The starting design was a nanobody that sat against a cupin domain-containing protein from Eubacteriales, touching it through CDR2 and CDR3. All structures and outcomes described here are unverified predictions from a structural model, not measurements.

Target: MYFNNPFNKKIKGQNNKNYSTAQLPYILDYGPEPFAVNLQRAVLGNTNFRTTLWTGNNLQITLMNIEPWDDIGVEMHPDHDQFLYIEDGMCIVRMGNSSEVFDFQATLYKNYAVVIPAGIWHNIYNIEGTPIKLFSIYAPPAHPYGTIHETKEDAEEEETHY

Starting design: QVQLQESGGGLVQPGGSLRLSCAASGFTFSTAVMGWFRQAPGKEREFVAASVSKLGVTNYADSVKGRFTISTDNAKNTVYLQMNSLNSGDTAVYYCAAVKSLSIRRLQLGKAAYWGQGTQVTVSS

Predicted complex (target, then binder):
Amino acid sequence: MYFNNPFNKKIKGQNNKNYSTAQLPYILDYGPEPFAVNLQRAVLGNTNFRTTLWTGNNLQITLMNIEPWDDIGVEMHPDHDQFLYIEDGMCIVRMGNSSEVFDFQATLYKNYAVVIPAGIWHNIYNIEGTPIKLFSIYAPPAHPYGTIHETKEDAEEEETHY
Amino acid sequence: QVQLQESGGGLVQPGGSLRLSCAASGFTFSTAVMGWFRQAPGKEREFVAASVSKLGVTNYADSVKGRFTISTDNAKNTVYLQMNSLNSGDTAVYYCAAVKSLSIRRLQLGKAAYWGQGTQVTVSS
């Protein structure tokens, strides 16, 4: 009960909207404090393209939702290994040593996991008409504490500005 | 320069069939989403079908499922739309479209990078 999170129970919904205290609902990152969660419920309840769930010094847990027929975008993380776990849906992962050539391709189903080593180019494609629900662990953290990308386009804009 | 050229439109009776073709130059189909849209008079352009050869995936608008089949010939850089059991609601200008990514959603949202000039399909009794 020490950790009251929106995925396990009732969330006080009132002082939500108005000025400002609205910012509280947009910060769903519980790191670096001790934390326990029903991860399946957290992942299935997430509707943002990316929600950081817990950010510490050495790892980061994120929740992801990939819209029907969409992908996450070709990316590579030079300094982070990434673990991904599919909670719901079916997708294709592609990985390779360059942004143009992907020698590894696999279909992932519910309860499948994939590990993407640092320096490996990759993308995940939702090939069905329902959202893919997954979580990811970066080691070390890849996104700023408290990052939320409501849409894939929000994530793309943030990367472009940086 | 990328160019998309449709062909195969025409006049057909209800219940009939047509096959549309879209030949591309200036890029490779195997690394793109190829698809078809249509626009009836006075209506917005709407998604019809998409294909991603690299992923082995196709997707169709509900109004054409079971009647239309999209296919590709990568050696000829050509995408086809086989249209069967045509009805008057299928009368439209049909457009070929492409996105240089493997995301079908971008095509579905009408955010294609390239468009053909269109070919008229008319279903009349």

Numbering is sequential along each chain, rather than by an antibody scheme. In CDR2, Lys54, Leu55 and Val57 covered target Arg94, Ile92, Tyr125 and Ile127, and Leu102 of CDR3 joined them on this mostly strand surface. CDR3 residues 103 to 105 followed the target loop bearing Trp69 and Asp70, while binder Asn59 and Gln108 also leaned on Trp69. Each variant was compared with the parent sequence, meaning the best design up to that point. Edits always refer to the binder.

The first variant, Ser103Asn, replaced a serine hydrogen-bonded to target Asp70. It ranked far worse, and the model could not place it with confidence. Asparagine can also donate hydrogen bonds, so its greater size or different geometry may have been the problem.

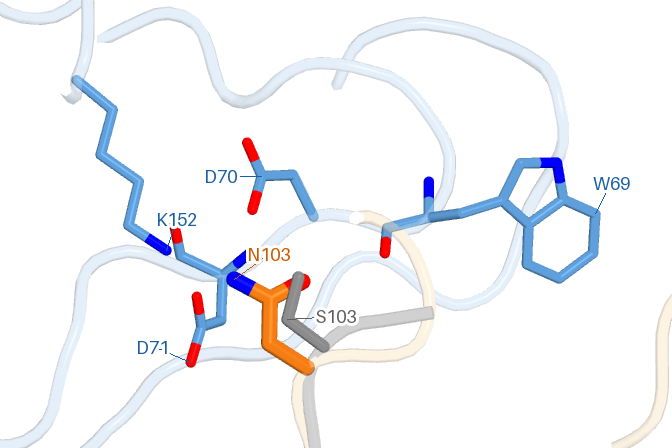
Ser103Asn overlaid on the parent pose near target Trp69, Asp70 and Asp71, with the old side chain gray, the new one orange and target residues blue. The close-ups each come from a single predicted structure, whose polar contacts are dashed; only those that persist from model to model count as bonds in the text.

Asn59Gly + Ser103Asp + Gln108Gly changed the same serine and two side chains resting on target Trp69. The modelled interface deteriorated sharply, leaving no reliable pose. Stripping cover from the tryptophan and placing a carboxylate near target Asp70 could both have contributed.

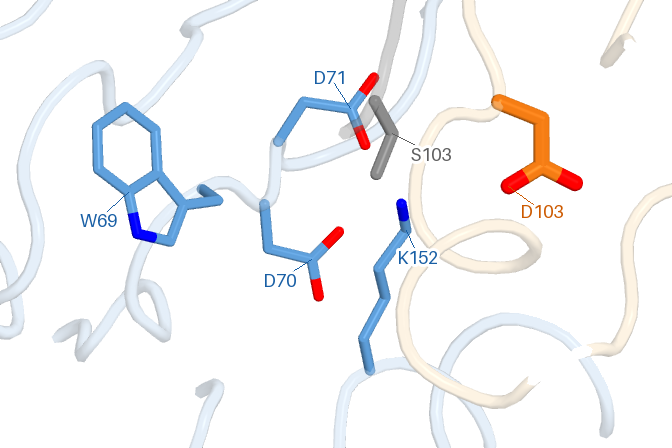
Ser103Asp overlaid on the parent pose near target Trp69, Asp70 and Asp71.

Asn59Met + Leu102Tyr + Arg105Tyr altered the asparagine on target Trp69, the leucine on Arg94 and Tyr125, and an arginine that touched Glu67, bonded to Trp69 through its backbone and formed a salt bridge with Asp70. This variant ranked far worse and had no dependable placement. Added aromatic bulk or the loss of positive charge beside an acidic loop might explain it.

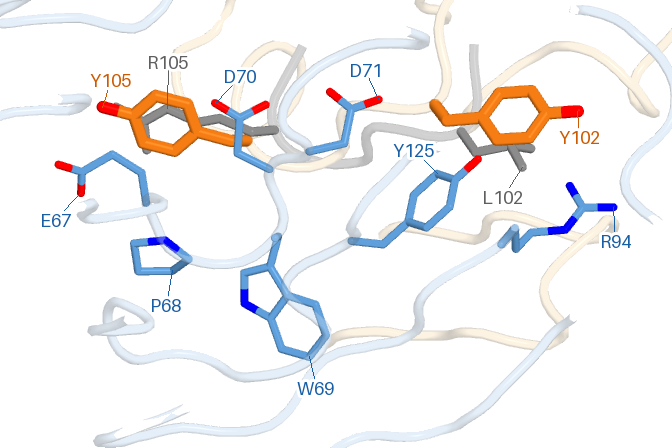
Arg105Tyr and Leu102Tyr with target Glu67, Trp69, Asp70, Arg94 and Tyr125.

In Leu55Val + Asn59Ile + Ser103Tyr, the original residues touched target Ile92 and Tyr125, Trp69, and Asp70, respectively. Predicted binding was much weaker, and the pose was uncertain. A large ring at 103 plausibly crowded the target loop, although the other edits shared the suspicion.

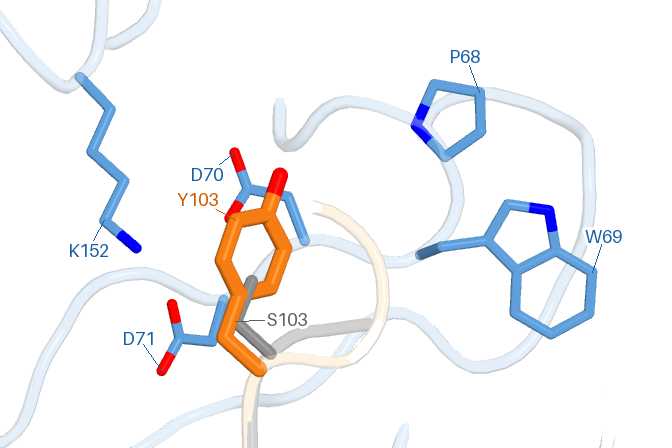
Ser103Tyr overlaid on the parent pose near target Trp69, Asp70 and Asp71.

Lys54Gln + Val57Ala + Arg105Lys replaced a lysine lying against the like-charged target Arg94, the valine on Ile127 and the arginine paired with Asp70. The variant ranked better and became the parent sequence. Gln54 hydrogen-bonded to target Gln105 through both side chain and backbone, Ala57 still touched Ile127, and Leu55 now reached it too. Lys105 kept the backbone bond to Trp69 and packed against Trp69 and Asp70, although the salt bridge and Ser103's bond to Asp70 were gone. Exchanging charge repulsion for hydrogen bonds at 54 was a plausible source of the gain, but no edit was isolated.

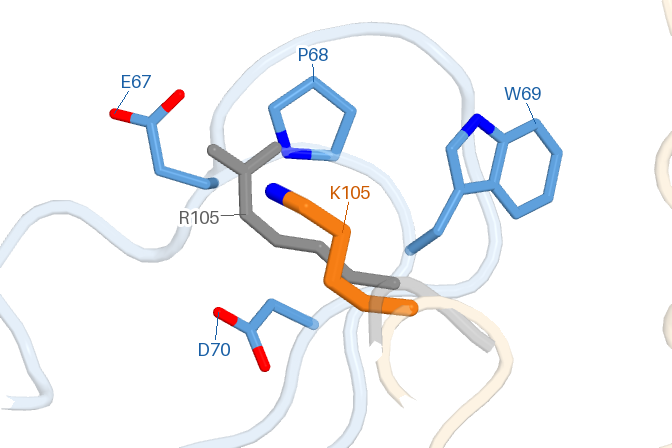
Arg105Lys with target Glu67, Pro68, Trp69 and Asp70.

Gln54Leu exchanged the glutamine bonded to target Gln105 for a nonpolar residue of similar size. It ranked worse. The backbone bond survived but the side-chain bond did not, suggesting that the amide itself was useful.

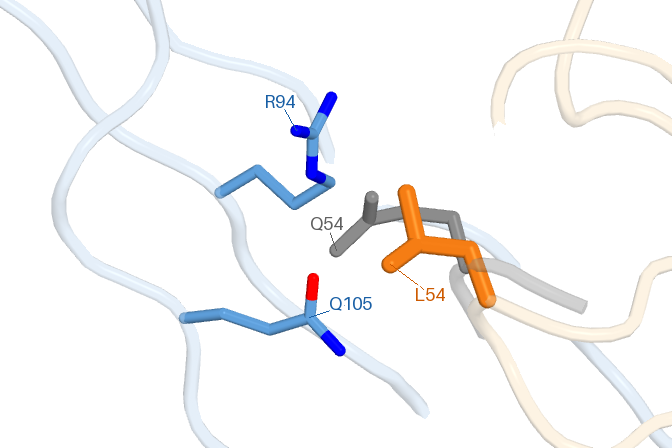
Gln54Leu with target Arg94 and Gln105.

Leu55Gln + Asn59Ser + Leu102Ile edited the leucine on target Ile92, Tyr125 and Ile127, the asparagine on Trp69, and the leucine on Arg94 and Tyr125. The modelled interface deteriorated greatly, and no trustworthy pose emerged. A polar amide would be expected to suit the hydrophobic patch under 55 poorly, though it was not tested alone.

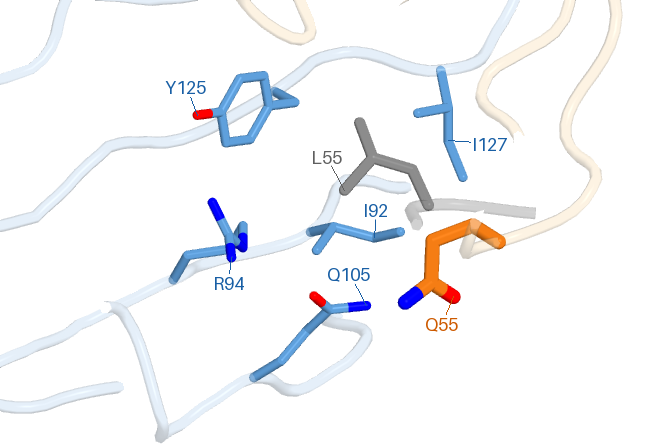
Leu55Gln overlaid on the parent pose near target Ile92, Tyr125 and Ile127.

Leu102Ser + Ser103Arg + Ile104Val changed three consecutive CDR3 residues. Leu102 lay on target Arg94 and Tyr125, Ser103 now only grazed Trp69, Asp70, Asp71 and Tyr125, and Ile104 rested on Trp69. The variant ranked far worse and could not be placed reliably. Any attraction between arginine and the aspartates was perhaps outweighed by its bulk, or by reduced nonpolar contact on either side.

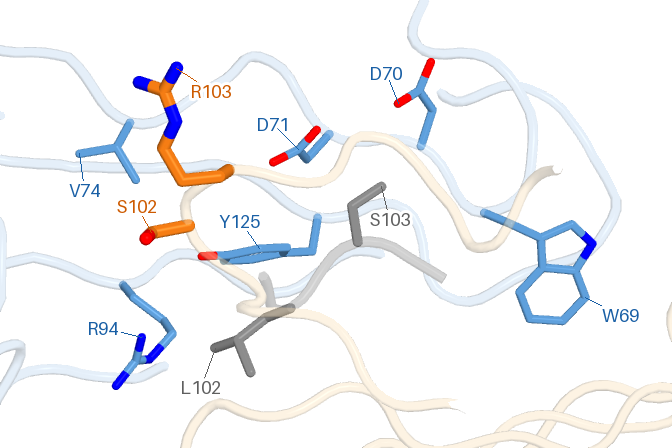
Leu102Ser and Ser103Arg overlaid on the parent pose near target Asp70, Asp71, Arg94 and Tyr125.

Leu102Trp enlarged the side chain lying on target Arg94 and Tyr125. This variant was predicted to bind more weakly. The tryptophan kept Tyr125 but traded Arg94 for target Phe102. Binder Ser103 regained its bond to Asp70, while Gln54 lost both bonds to target Gln105. The larger ring may have shifted the nanobody at the expense of CDR2.

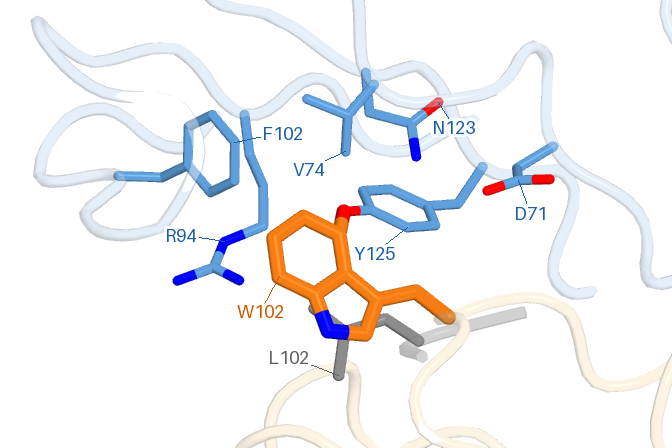
Leu102Trp with target Arg94, Phe102 and Tyr125.

Asn59Leu made one neighbor of target Trp69 nonpolar. The modelled interface deteriorated. Leucine still packed against the tryptophan, whereas binder Gln108 no longer did. Extra hydrophobicity brought no benefit, but the contacts did not clearly explain the decline.

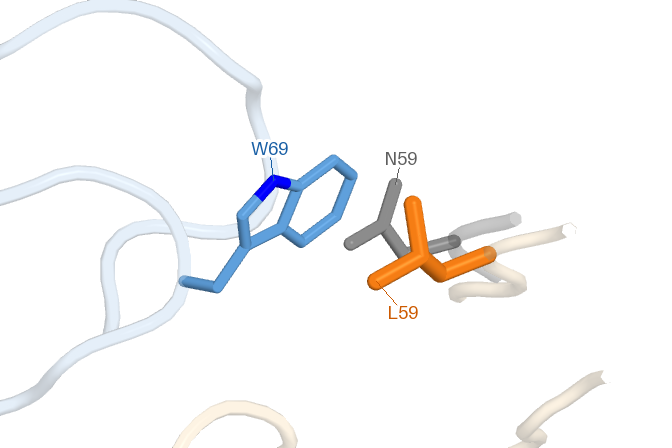
Asn59Leu with target Trp69.

Ser103Pro replaced the serine in light contact with target Trp69, Asp70, Asp71 and Tyr125. It ranked far worse, with no convincing pose. As with the other replacements here, space may have been limiting, and proline would also constrain the backbone beside the stretch that bonded to Trp69.

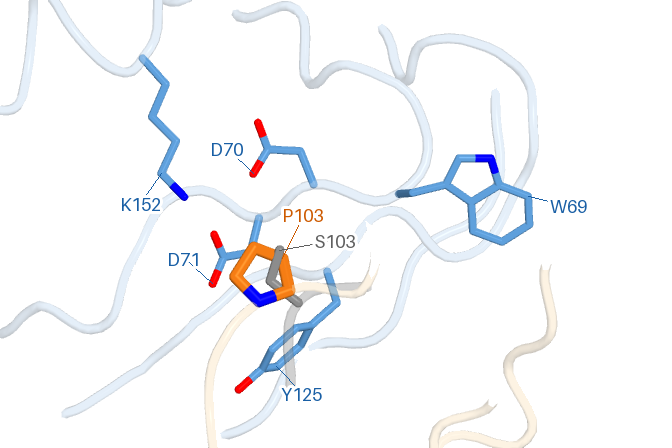
Ser103Pro with target Trp69, Asp70, Asp71 and Tyr125.

Asn59Tyr + Leu102Asp + Lys105Asn altered the asparagine on target Trp69, the leucine on Arg94 and Tyr125, and the lysine along Trp69 and Asp70. Much weaker binding was predicted, and the placement was doubtful. Aspartate might have paired with Arg94 but offered little nonpolar surface to Tyr125, and asparagine at 105 gave up length and charge. The individual effects could not be separated.

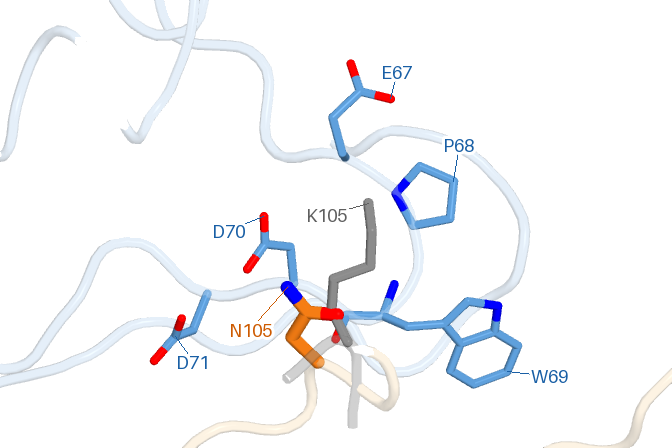
Lys105Asn overlaid on the parent pose near target Glu67, Trp69 and Asp70.

Leu55Pro + Asn59Leu + Lys105Ile changed the leucine on target Ile92, Tyr125 and Ile127, together with the asparagine and lysine on Trp69. It ranked far worse and lacked a dependable pose. Asn59Leu had been unfavorable alone, and proline at 55 or an uncharged, branched residue at 105 may have compounded the loss.

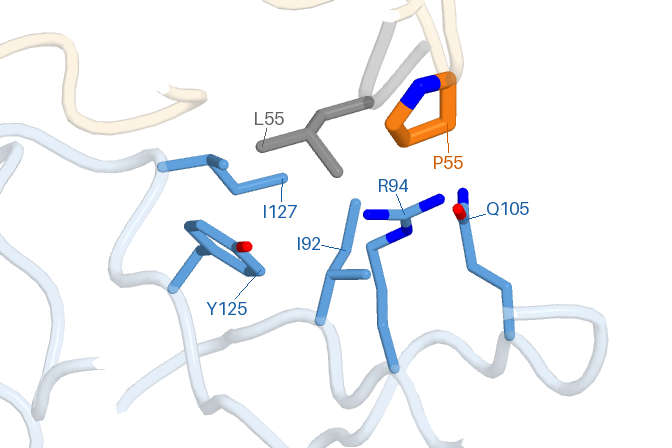
Leu55Pro overlaid on the parent pose near target Ile92, Tyr125 and Ile127.

Ala112Gly removed a methyl group from a CDR3 residue with no consistent target contact. The modelled interface improved, and this variant became the parent sequence. Glycine likewise stayed clear of the target, and binder Gln108 lost its contact with Trp69. The contacts did not account for the gain, though added backbone freedom might have helped CDR3 settle.

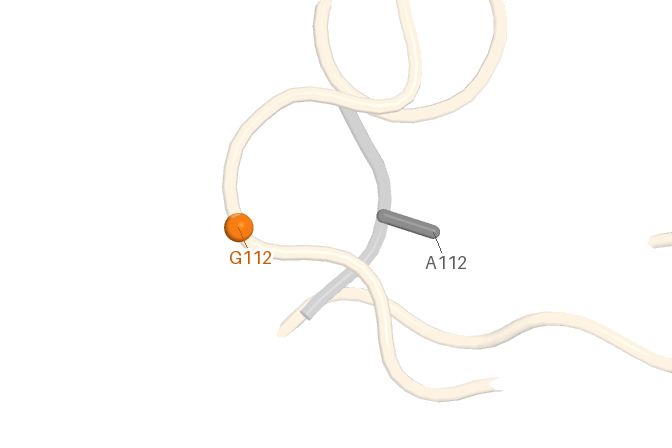
Ala112Gly with the earlier binder overlaid on the new pose and no target residue near enough to draw.

Gln54Leu was then made in this new parent, where the glutamine still bonded to target Gln105. It ranked far worse. Again only the backbone bond remained, supporting a role for the amide, although the contacts did not show why the penalty was larger this time.

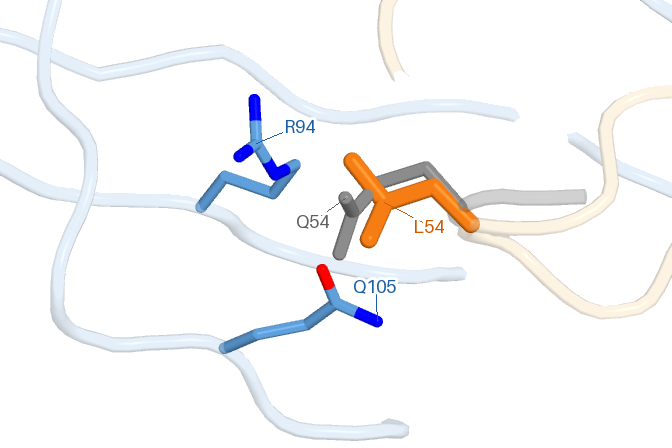
Gln54Leu with target Arg94 and Gln105.

The best design carried Lys54Gln + Val57Ala + Arg105Lys + Ala112Gly. It ranked far better than the starting design, with moderate confidence in its predicted interface.

Final design: QVQLQESGGGLVQPGGSLRLSCAASGFTFSTAVMGWFRQAPGKEREFVAASVSQLGATNYADSVKGRFTISTDNAKNTVYLQMNSLNSGDTAVYYCAAVKSLSIKRLQLGKGAYWGQGTQVTVSS

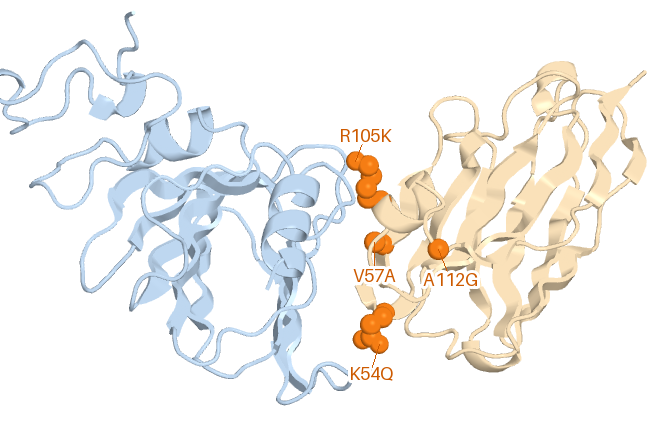
The final complex, with the target pale blue, the binder pale orange and side chains that differ from the start as orange spheres.

Overall, the predictions favored a binder that engaged two neighboring surfaces. On the strand side, they favored a neutral hydrogen-bonding side chain at binder position 54, facing target Gln105 and Arg94, and leucines at 55 and 102 covering Ile92, Tyr125, Ile127 and Arg94. Alanine sufficed at 57. On the loop side, they favored surrounding target Trp69 with Asn59, Ile104 and a long, basic residue at 105 whose backbone bonded to it. Small residues were preferred elsewhere in CDR3, with serine at 103 beside target Asp71 and glycine at 112 away from the interface. Neither a salt bridge nor the serine's hydrogen bond to target Asp70 appeared essential. The clearest things to avoid were leucine at 54 or 59, tryptophan at 102, and asparagine or proline at 103. The preferences at 55, 57, 104 and 105 were less certain, because those positions changed only alongside others.